An aspartate in a loop between two helices is the landmark of this site on a nucleotide pyrophosphohydrolase from Lactobacillaceae. The starting antibody Fv hydrogen bonds to it through heavy CDR3, while other loops reach the neighboring helices.

Target sequence: MDNEIIKKLIEFRDEREWSKYHTLKNLAISVNLEASEILEFFQWKDDLENDEKEQISEEIADTLIYLLYMCEKLDVNPNEIILNKIMKNKQRKWEKLENDERCNN

Starting antibody: VH: QVQLQQSGPELVRPGASVKMSCKASGYTFTVAAMHWVKQRPGQALEWIGMIFLQAPYSTLNQKFRGKATLNVDKSSNTAYMQLSSLTSEDSAVYYCARFGLKSAYWGQGTTLTVSS VL: DIQMTQSPASLSASVGETVTITCRASENIYSDLTWYQQKQGKSPQLLVYNADSLAEGVPSRFSGSGSGTQFSLKINSLQPEDFGGYFCQHDHNFRYTFGGGTKLEVK

Modelled complex:
């Protein structure tokens, strides 16, 4: 995640004086509500219509934006937490294979 | 509050190895990398590398490959750095640090003196 | 590796003056530039993050600016406690580098 995007999101929030509404609880609720908008595209069908790719992409963006505001609230770098989680997930798979030095760095 | 407590000063002979520690308090340590930084007297800071507490992942500045080794102990929230084949060029203050989006937390530093 | 060129290396100024310190990156680092103050014998203290955002508790006489490859830290109306070391840091693509530092001394 580019720090410039996070900087623009903070500026947008602050221009509207919304930081007081960005409690972790409110942000988590907003993430869930926006993720539900993604689900609505599949409520009565299995596939997207031809013209829905742009619309679902907007809801994906809204969900990501609220997740990034949560990262700001928690003072965590989204790139770091994602990389840490990816490496944790790889460790679970590697425990079944070999005990070699997979990560010598 | 996040707090980084480093191990005490070290006085060692050339050719030896040393292991220093950085104990973190504060729950955000478990999801963020621990960084290590070198500062010789009157010199600029040099980034050594970083390591995650919860995952077996570290990365080093190329300059420090073969010199530094980074480890963690998850149960004690402690990061470790080992320096090998010490020379007078390794005499410095070594910091551990955590970098958030809008914060930075530094340990108090560990002074290493390599002397005959 | 990205090279950070900080200038000046040393600067003399009087209380009440305004000073500017610069950092230049060897390639585009967007807004991923951090400014620190470091008093002699002490750990660094955060001043500015994301190039122009003041950290909590930092006086408004400090300001950061720039993006891309050119960045500045400005200190308006210097106070006695502002003398010491200053340096920049960048954190792009999980790589971290520091500028060479600026020693700000009382004239």
């Amino acid at each position: 995640m580019d720090n410039e995007i996070i900087k623009k999101l903070i500026e947008f929030r602050d221009e509207r004086e919304w930081s007081k509404y960005h409690t972790l609880k409110n942000l988590a609720i907003s993430v869930n509500l926006e993720a539900s908008e993604i689900l609505e595209f599949f409520q009565w069908k299995d596939d997207l219509e031809n013209d829905e790719k742009e619309q679902i992409s907007e809801e994906i963006a809204d969900t990501l934006i609220y997740l990034l505001y949560m990262c700001e609230k928690l003072d965590v770098n989204p790139n770091e937490i994602i990389l840490n989680k990816i490496m944790k997930n790889k460790q679970r798979k590697w425990e079944k294979l070999e005990n070699d030095e997979r990560c010598n760095n | 509050q996040v707090q980084l407590q480093q191990s005490g000063p070290e006085l060692v002979r050339p050719g030896a190895s040393v292991k220093m520690s950085c104990k973190a308090s504060g729950y955000t340590f478990t999801v963020a990398a621990m960084h290590w930084v070198k500062q010789r007297p009157g010199q600029a800071l040099e980034w050594i590398g970083m390591i995650f507490l919860q995952a077996p992942y570290s990365t080093l500045n190329q300059k420090f490959r073969g010199k530094a080794t980074l480890n963690v102990d998850k149960s004690s929230n402690t990061a470790y750095m080992q320096l090998s084949s010490l020379t007078s060029e390794d005499s410095a203050v070594y910091y551990c640090a955590r970098f958030g989006l809008k914060s930075a937390y530094w340990g108090q530093g560990t002074t290493l003196t390599v002397s005959s | 590796d990205i090279q950070m060129t900080q200038s000046p290396a040393s600067l003399s100024a009087s209380v009440g003056e305004t000073v500017t310190i610069t950092c230049r990156a060897s390639e585009n680092i967007y807004s991923d530039l951090t400014w620190y103050q470091q008093k002699q014998g002490k750990s660094p203290q955060l001043l500015v993050y994301n190039a122009d955002s003041l950290a909590e508790g930092v006086p408004s006489r400090f300001s950061g600016s720039g993006s891309g490859t050119q960045f500045s830290l400005k200190i308006n109306s210097l106070q006695p406690e502002d003398f010491g070391g200053y340096f920049c840091q960048h954190d792009h693509n999980f790589r971290y580098t520091f500028g060479g530092g600026t020693k700000l001394e009382v004239k």

Every structure and effect on binding described here comes from computation, not experiment. Numbering runs sequentially along each chain. Antibody residues are marked heavy or light, and unmarked ones, such as that aspartate, D75, belong to the target. Each variant is compared with the parent sequence, the best design so far.

## Variant 1

The heavy chain takes V to S at position 31, F to L at 52, Q to G at 54 and S to T at 58. Heavy V31 touches I81, heavy F52 lies against E80, L83 and N84, heavy Q54 grazes the target, and heavy S58 has no stable contact. The set is predicted to impair binding. The variant cannot be placed reliably on the target, so no contact can be blamed.

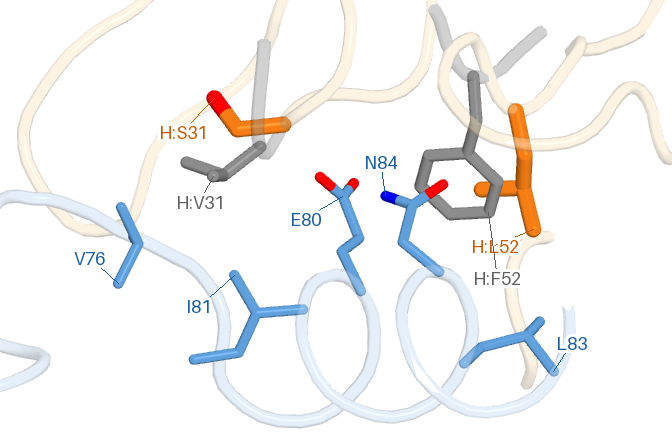
Heavy F to L at 52 and V to S at 31 near E80, I81, L83 and N84, with old side chains gray, new ones orange and target residues blue. In every panel, a dashed line is a polar contact in that particular model; the discussion ignores those that don't recur across predictions.

## Variant 2

In heavy CDR1, A becomes L at position 32 and A becomes G at 33. Both alanines only brush E80. Together the mutations are predicted to boost binding greatly, giving a new parent sequence.

Heavy L32 rests against V76 and E80, and the backbone of heavy G33 hydrogen bonds to E80. Heavy L101 also gains a main-chain hydrogen bond with D75. Leucine may fill a gap while glycine lets the backbone approach the carboxylate, though their contributions are not separated.

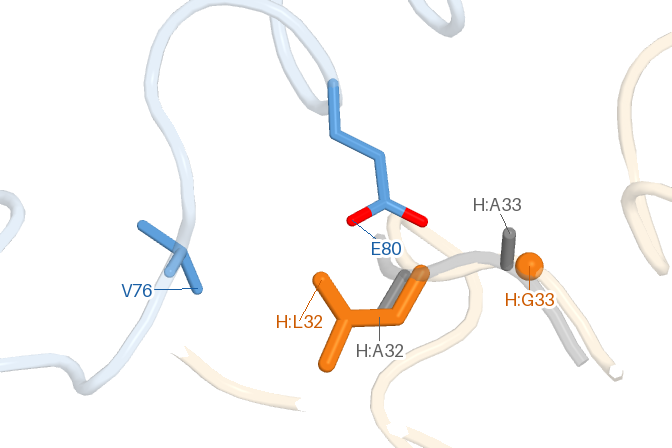
Heavy A to L at 32 and A to G at 33, with V76 and E80.

## Variant 3

This variant combines heavy F to W at position 29, A to L at 55 and Y to A at 57 with light F to Y at 94. Heavy F29 skims L74, heavy A55 meets N84, heavy Y57 covers L83 and M87, and light F94 contacts N79, E80 and L83. The combination is predicted to be highly deleterious. No dependable model of the complex emerges, so losing the ring over L83 and M87 is only one possible cause.

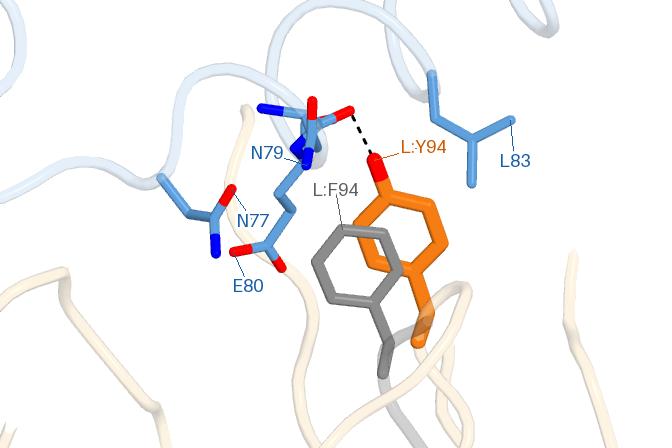
Light F to Y at 94, with N77, N79, E80 and L83.

## Variant 4

Heavy F to W at position 52 joins light D to H at 32, N to D at 50 and F to Y at 94. Both phenylalanines touch E80 and L83, light D32 touches N3, and the light N50 backbone bonds to K7. These mutations are expected to hurt badly.

Light D50 adds a hydrogen bond to N3, but heavy W52 keeps only N84, light Y94 loses E80, and heavy P56 leaves M87 and Q91. The larger rings may fit this helix poorly.

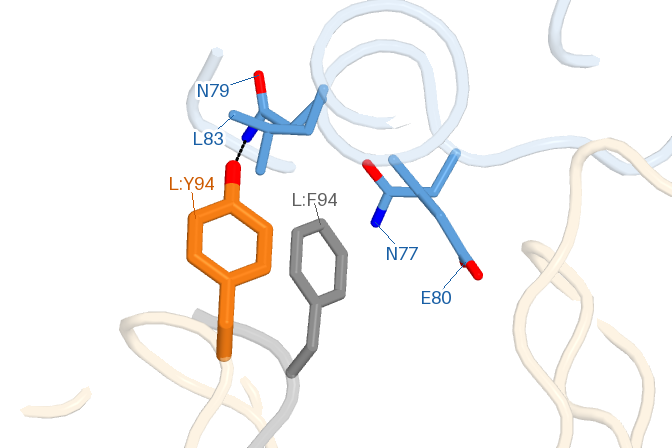
Light F to Y at 94 beside N77, N79, E80 and L83.

## Variant 5

The sole mutation is light N to W at position 50, where asparagine offers a backbone hydrogen bond to K7. It is predicted to improve binding and enters the parent sequence.

Light W50 keeps that bond and lays its ring against I6 and K7. Lysine's long hydrocarbon stem, like isoleucine, suits an aromatic partner, so burying this surface probably explains the gain.

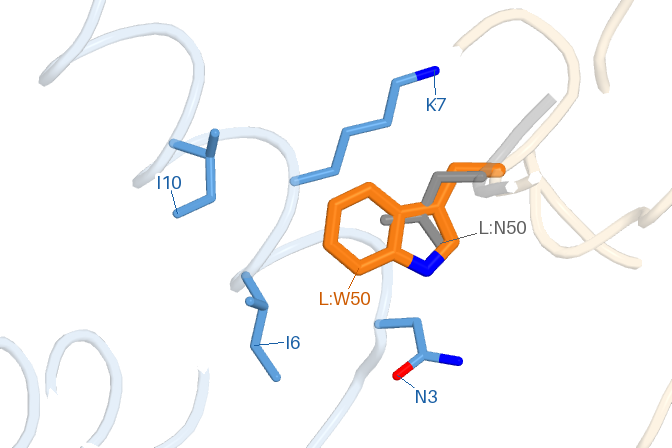
Light N to W at 50, with N3, I6, K7 and I10.

## Variant 6

Light S to T at position 53 alters a residue with no lasting target contact. The effect is predicted to be neutral, and the parent sequence stays. Threonine also remains out of contact, and although light W50 now reaches I10, that brings no evident benefit.

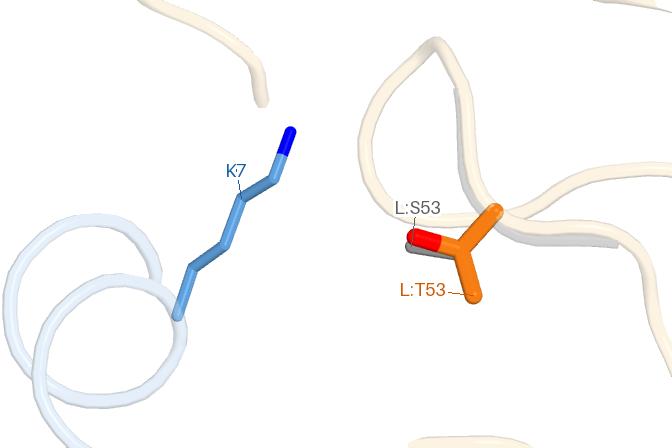
Light S to T at 53, with K7.

## Variant 7

Heavy L to V at position 32, F to Y at 52 and F to V at 99 accompany light D to Y at 52. Heavy L32 and F52 flank E80, heavy F99 grazes it, and light D52 forms a salt bridge with K7. The variant is predicted to diminish binding sharply.

Heavy V32 hardly reaches the target, heavy Y52 loses L83 and N84, and heavy V99 and light Y52 make no stable contact. Lost packing and lost charge pairing could both contribute.

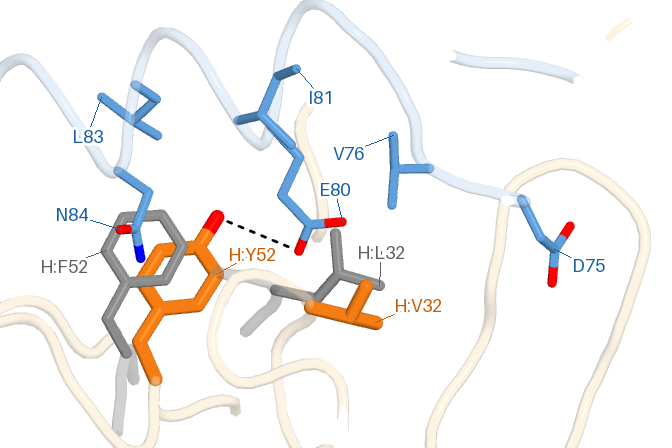
Heavy F to Y at 52 and L to V at 32, with V76, E80, L83 and N84.

## Variant 8

The heavy chain receives F to V at position 52 and L to Y at 101. Heavy F52 spans E80, L83 and N84, while heavy L101 nestles among I6, E72, D75, V76 and N77. The pair is predicted to be harmful.

Heavy Y101 preserves the leucine's contacts and adds P78, whereas heavy V52 retains only N84. That casts suspicion on the small valine without clearing the tyrosine.

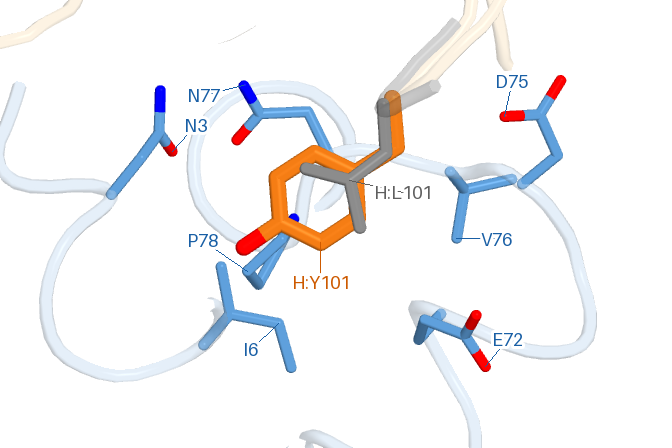
Heavy L to Y at 101 among I6, E72, D75, V76, N77 and P78.

## Variant 9

Light S31, which hydrogen bonds to E4 through both side chain and backbone, undergoes S to T at position 31. This is predicted to be harmless but no improvement, so serine stays. The backbone bond disappears, but threonine's hydroxyl still reaches E4, which appears sufficient.

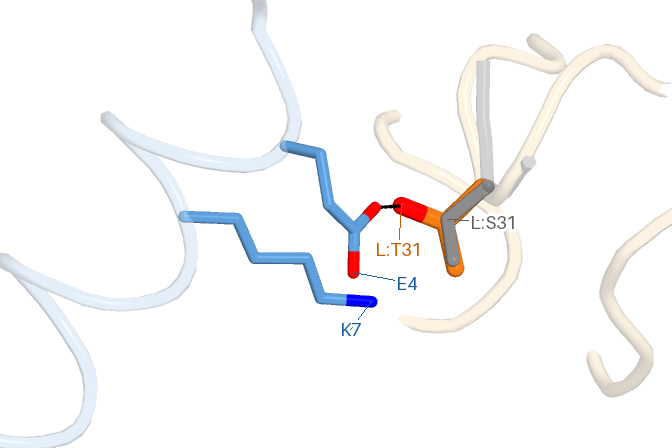
Light S to T at 31, with E4 and K7.

## Variant 10

The mutations are heavy G to S at position 33 and F to H at 52. Glycine bonds to E80 through its backbone, and phenylalanine covers E80, L83 and N84. Together they are expected to hurt.

Heavy S33 bonds to E80 through its side chain instead. Heavy H52 hydrogen bonds to N84 but gives up L83. The new polar contacts seem a poor trade for the backbone bond and hydrophobic cover.

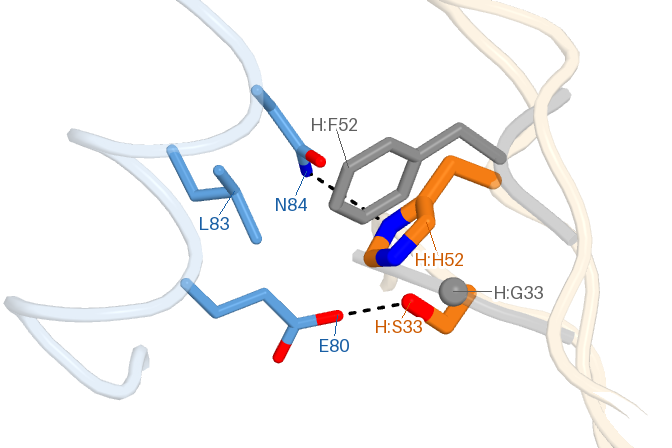
Heavy F to H at 52 and G to S at 33, with E80, L83 and N84.

## Variant 11

The heavy chain takes Y to W at position 27, V to S at 31, S to T at 58 and G to A at 100. Heavy Y27 and S58 make no stable contact, heavy V31 touches I81, and heavy G100 skims D75. The set is predicted to be beneficial, and all four mutations join the parent sequence.

Heavy A100 now sits against D75, a plausible but unisolated source of the gain. Heavy W27 and T58 remain out of contact, heavy S31 only brushes N84, and heavy L32 loses V76. The mutations at 31 and 58 also appear in variant 1, a reminder that a group's outcome does not judge each member.

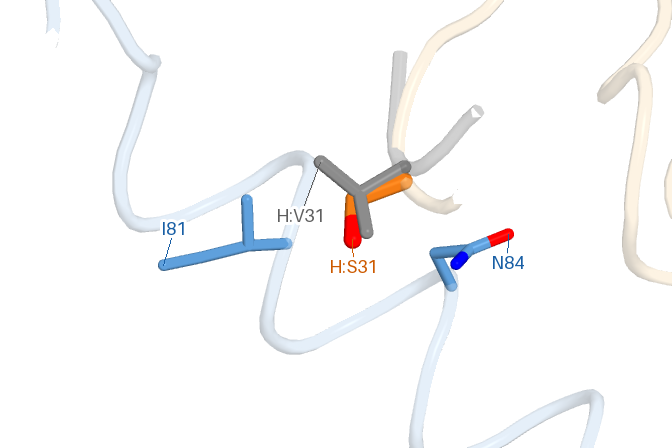
Heavy V to S at 31, with I81 and N84.

## Variant 12

Heavy P to T at position 56 is paired with light S to W at 31. The proline lies against M87 and Q91, and the serine hydrogen bonds to E4. The pair is predicted to impair binding.

Heavy T56 gains a backbone bond to Q91 but loses M87. Light W31 leans on E4 and K7 without hydrogen bonding. Either loss may matter.

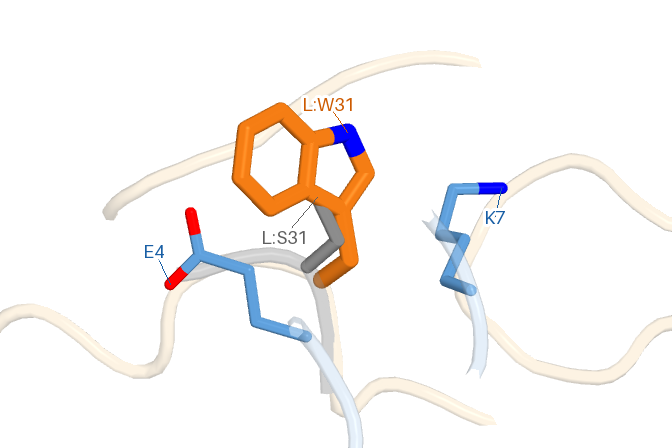
Light S to W at 31, with E4 and K7.

## Variant 13

Heavy R to V at position 98 and L to V at 101 come with light Y to F at 30 and D to Y at 32. Heavy R98 forms a salt bridge with E80, heavy L101 lies between I6 and the D75 loop, light Y30 touches E4, and light D32 bonds to N3. The outcome is predicted to be severely deleterious.

The salt bridge vanishes, heavy V101 falls short of I6 and E72, and light F30 scarcely meets E4. Light Y32 bonds to D2 and the N3 backbone, apparently too little to compensate.

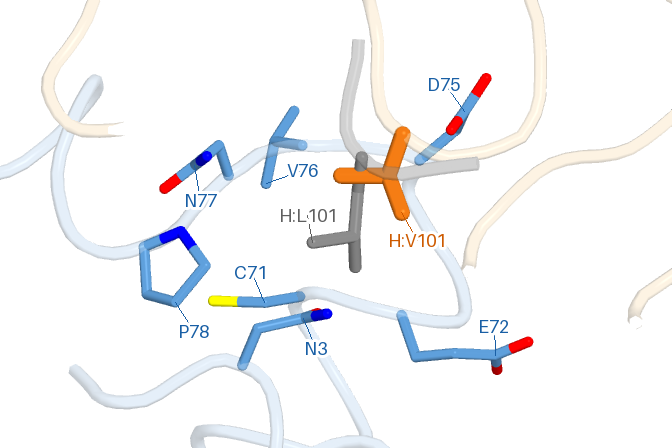
Heavy L to V at 101, with E72, D75, V76 and N77.

## Variant 14

Heavy G to L at position 33 adds a side chain where the backbone bonds to E80. This is predicted to diminish binding.

The bond survives and heavy L33 touches E80, but heavy F52, P56 and Y57 lose E80, M87 and L83 respectively. The extra bulk probably displaces heavy CDR2, consistent with glycine being favored over alanine and serine in the earlier paired mutations.

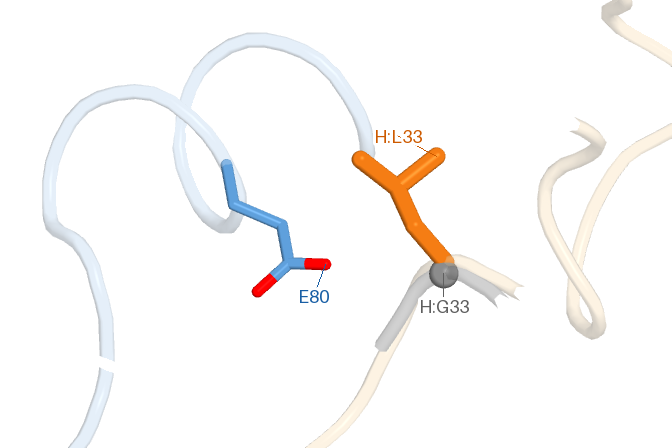
Heavy G to L at 33, with E80.

## Variant 15

Heavy F to L at position 52, P to A at 56 and Y to N at 57 accompany light D to E at 32. The heavy residues cover the helix from E80 to Q91, and light D32 bonds to N3. The variant is expected to hurt considerably.

Heavy L52 holds only L83, while heavy A56 and N57 disengage. Light E32 keeps its bond but sits near the like-charged D2. Stripping away the hydrophobic cover is the likeliest cause.

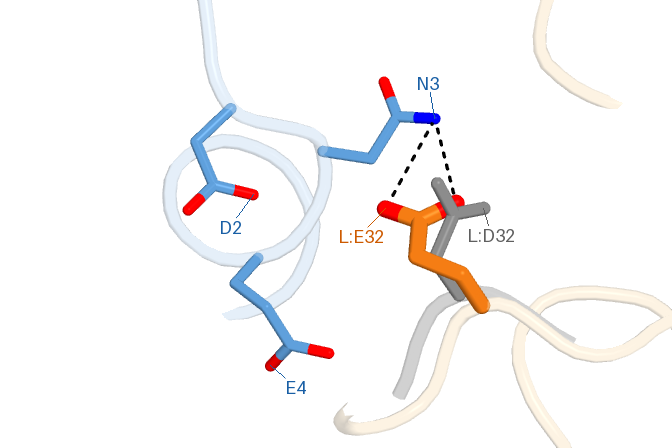
Light D to E at 32, with D2, N3 and E4.

## Variant 16

Heavy G to L at position 33 and P to D at 56 join light S to N at 31 and D to R at 52. The old residues engage E80, M87 with Q91, E4, and K7 respectively. The combination is predicted to be very harmful.

Heavy L33 again appears to crowd its neighbors, and heavy D56 and light N31 make only glancing contact. Light R52 puts a positive charge beside K7, probably turning attraction into repulsion.

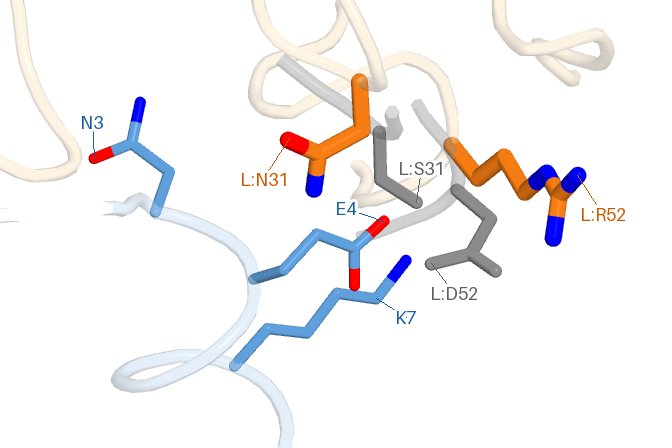
Light S to N at 31 and D to R at 52, with N3, E4 and K7.

## Variant 17

Heavy A to V at position 55 enlarges a residue touching N84 and M87. The mutation is predicted to be neutral and is not kept. Heavy V55 also reaches K88, but heavy P56 loses M87, and the two effects may cancel.

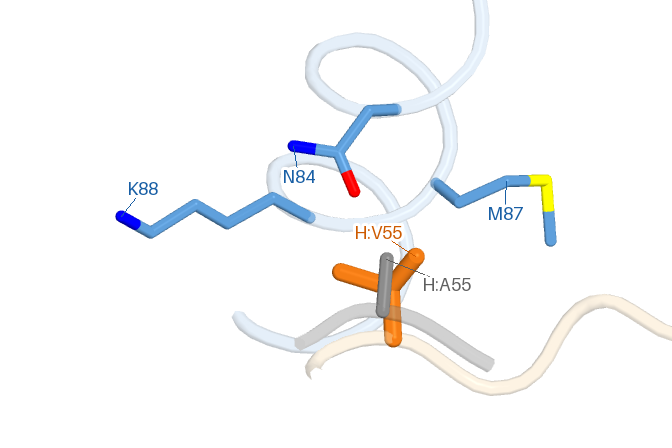
Heavy A to V at 55, with N84, M87 and K88.

## What the target favors

The best design is variant 11, which also carries the mutations of variants 2 and 5. It is predicted to bind far better than the starting antibody, with a confidently modelled interface.

Final antibody: VH: QVQLQQSGPELVRPGASVKMSCKASGWTFTSLGMHWVKQRPGQALEWIGMIFLQAPYTTLNQKFRGKATLNVDKSSNTAYMQLSSLTSEDSAVYYCARFALKSAYWGQGTTLTVSS VL: DIQMTQSPASLSASVGETVTITCRASENIYSDLTWYQQKQGKSPQLLVYWADSLAEGVPSRFSGSGSGTQFSLKINSLQPEDFGGYFCQHDHNFRYTFGGGTKLEVK

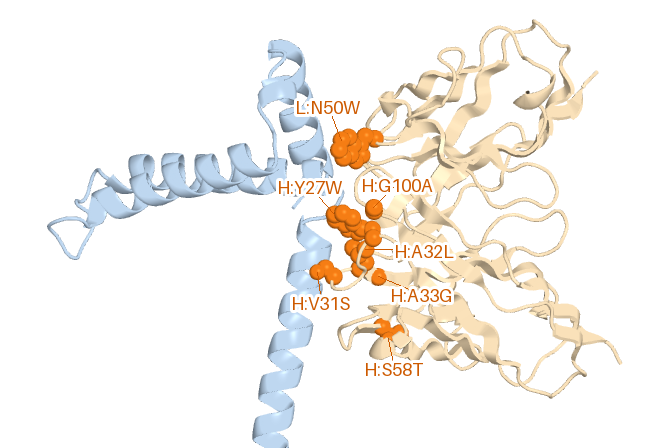
The final complex, with the target pale blue, the antibody pale orange and side chains that differ from the start as orange spheres.

At the D75 loop, the predictions favor alanine at heavy 100, leucine at heavy 101, lysine at heavy 102 to pair with E72, and serine at heavy 103 to bond with D75. Around E80 they favor heavy L32, a bare backbone at heavy G33 and the positive charge of heavy R98.

Along the helix bearing L83 and M87, they favor the rings of heavy F52, P56 and Y57 and light F94. Every variant replacing heavy F52 is predicted to impair binding, though each carries other mutations too. On the N-terminal helix, the preferences are tryptophan at light 50, a small hydroxyl side chain at light 31 for E4, and aspartates at light 32 and 52 for N3 and K7.

The predictions argue against bulk at heavy 33 and, less directly because the mutations are grouped, against shrinking the hydrophobic residues, removing the salt bridges or placing a positive charge beside K7.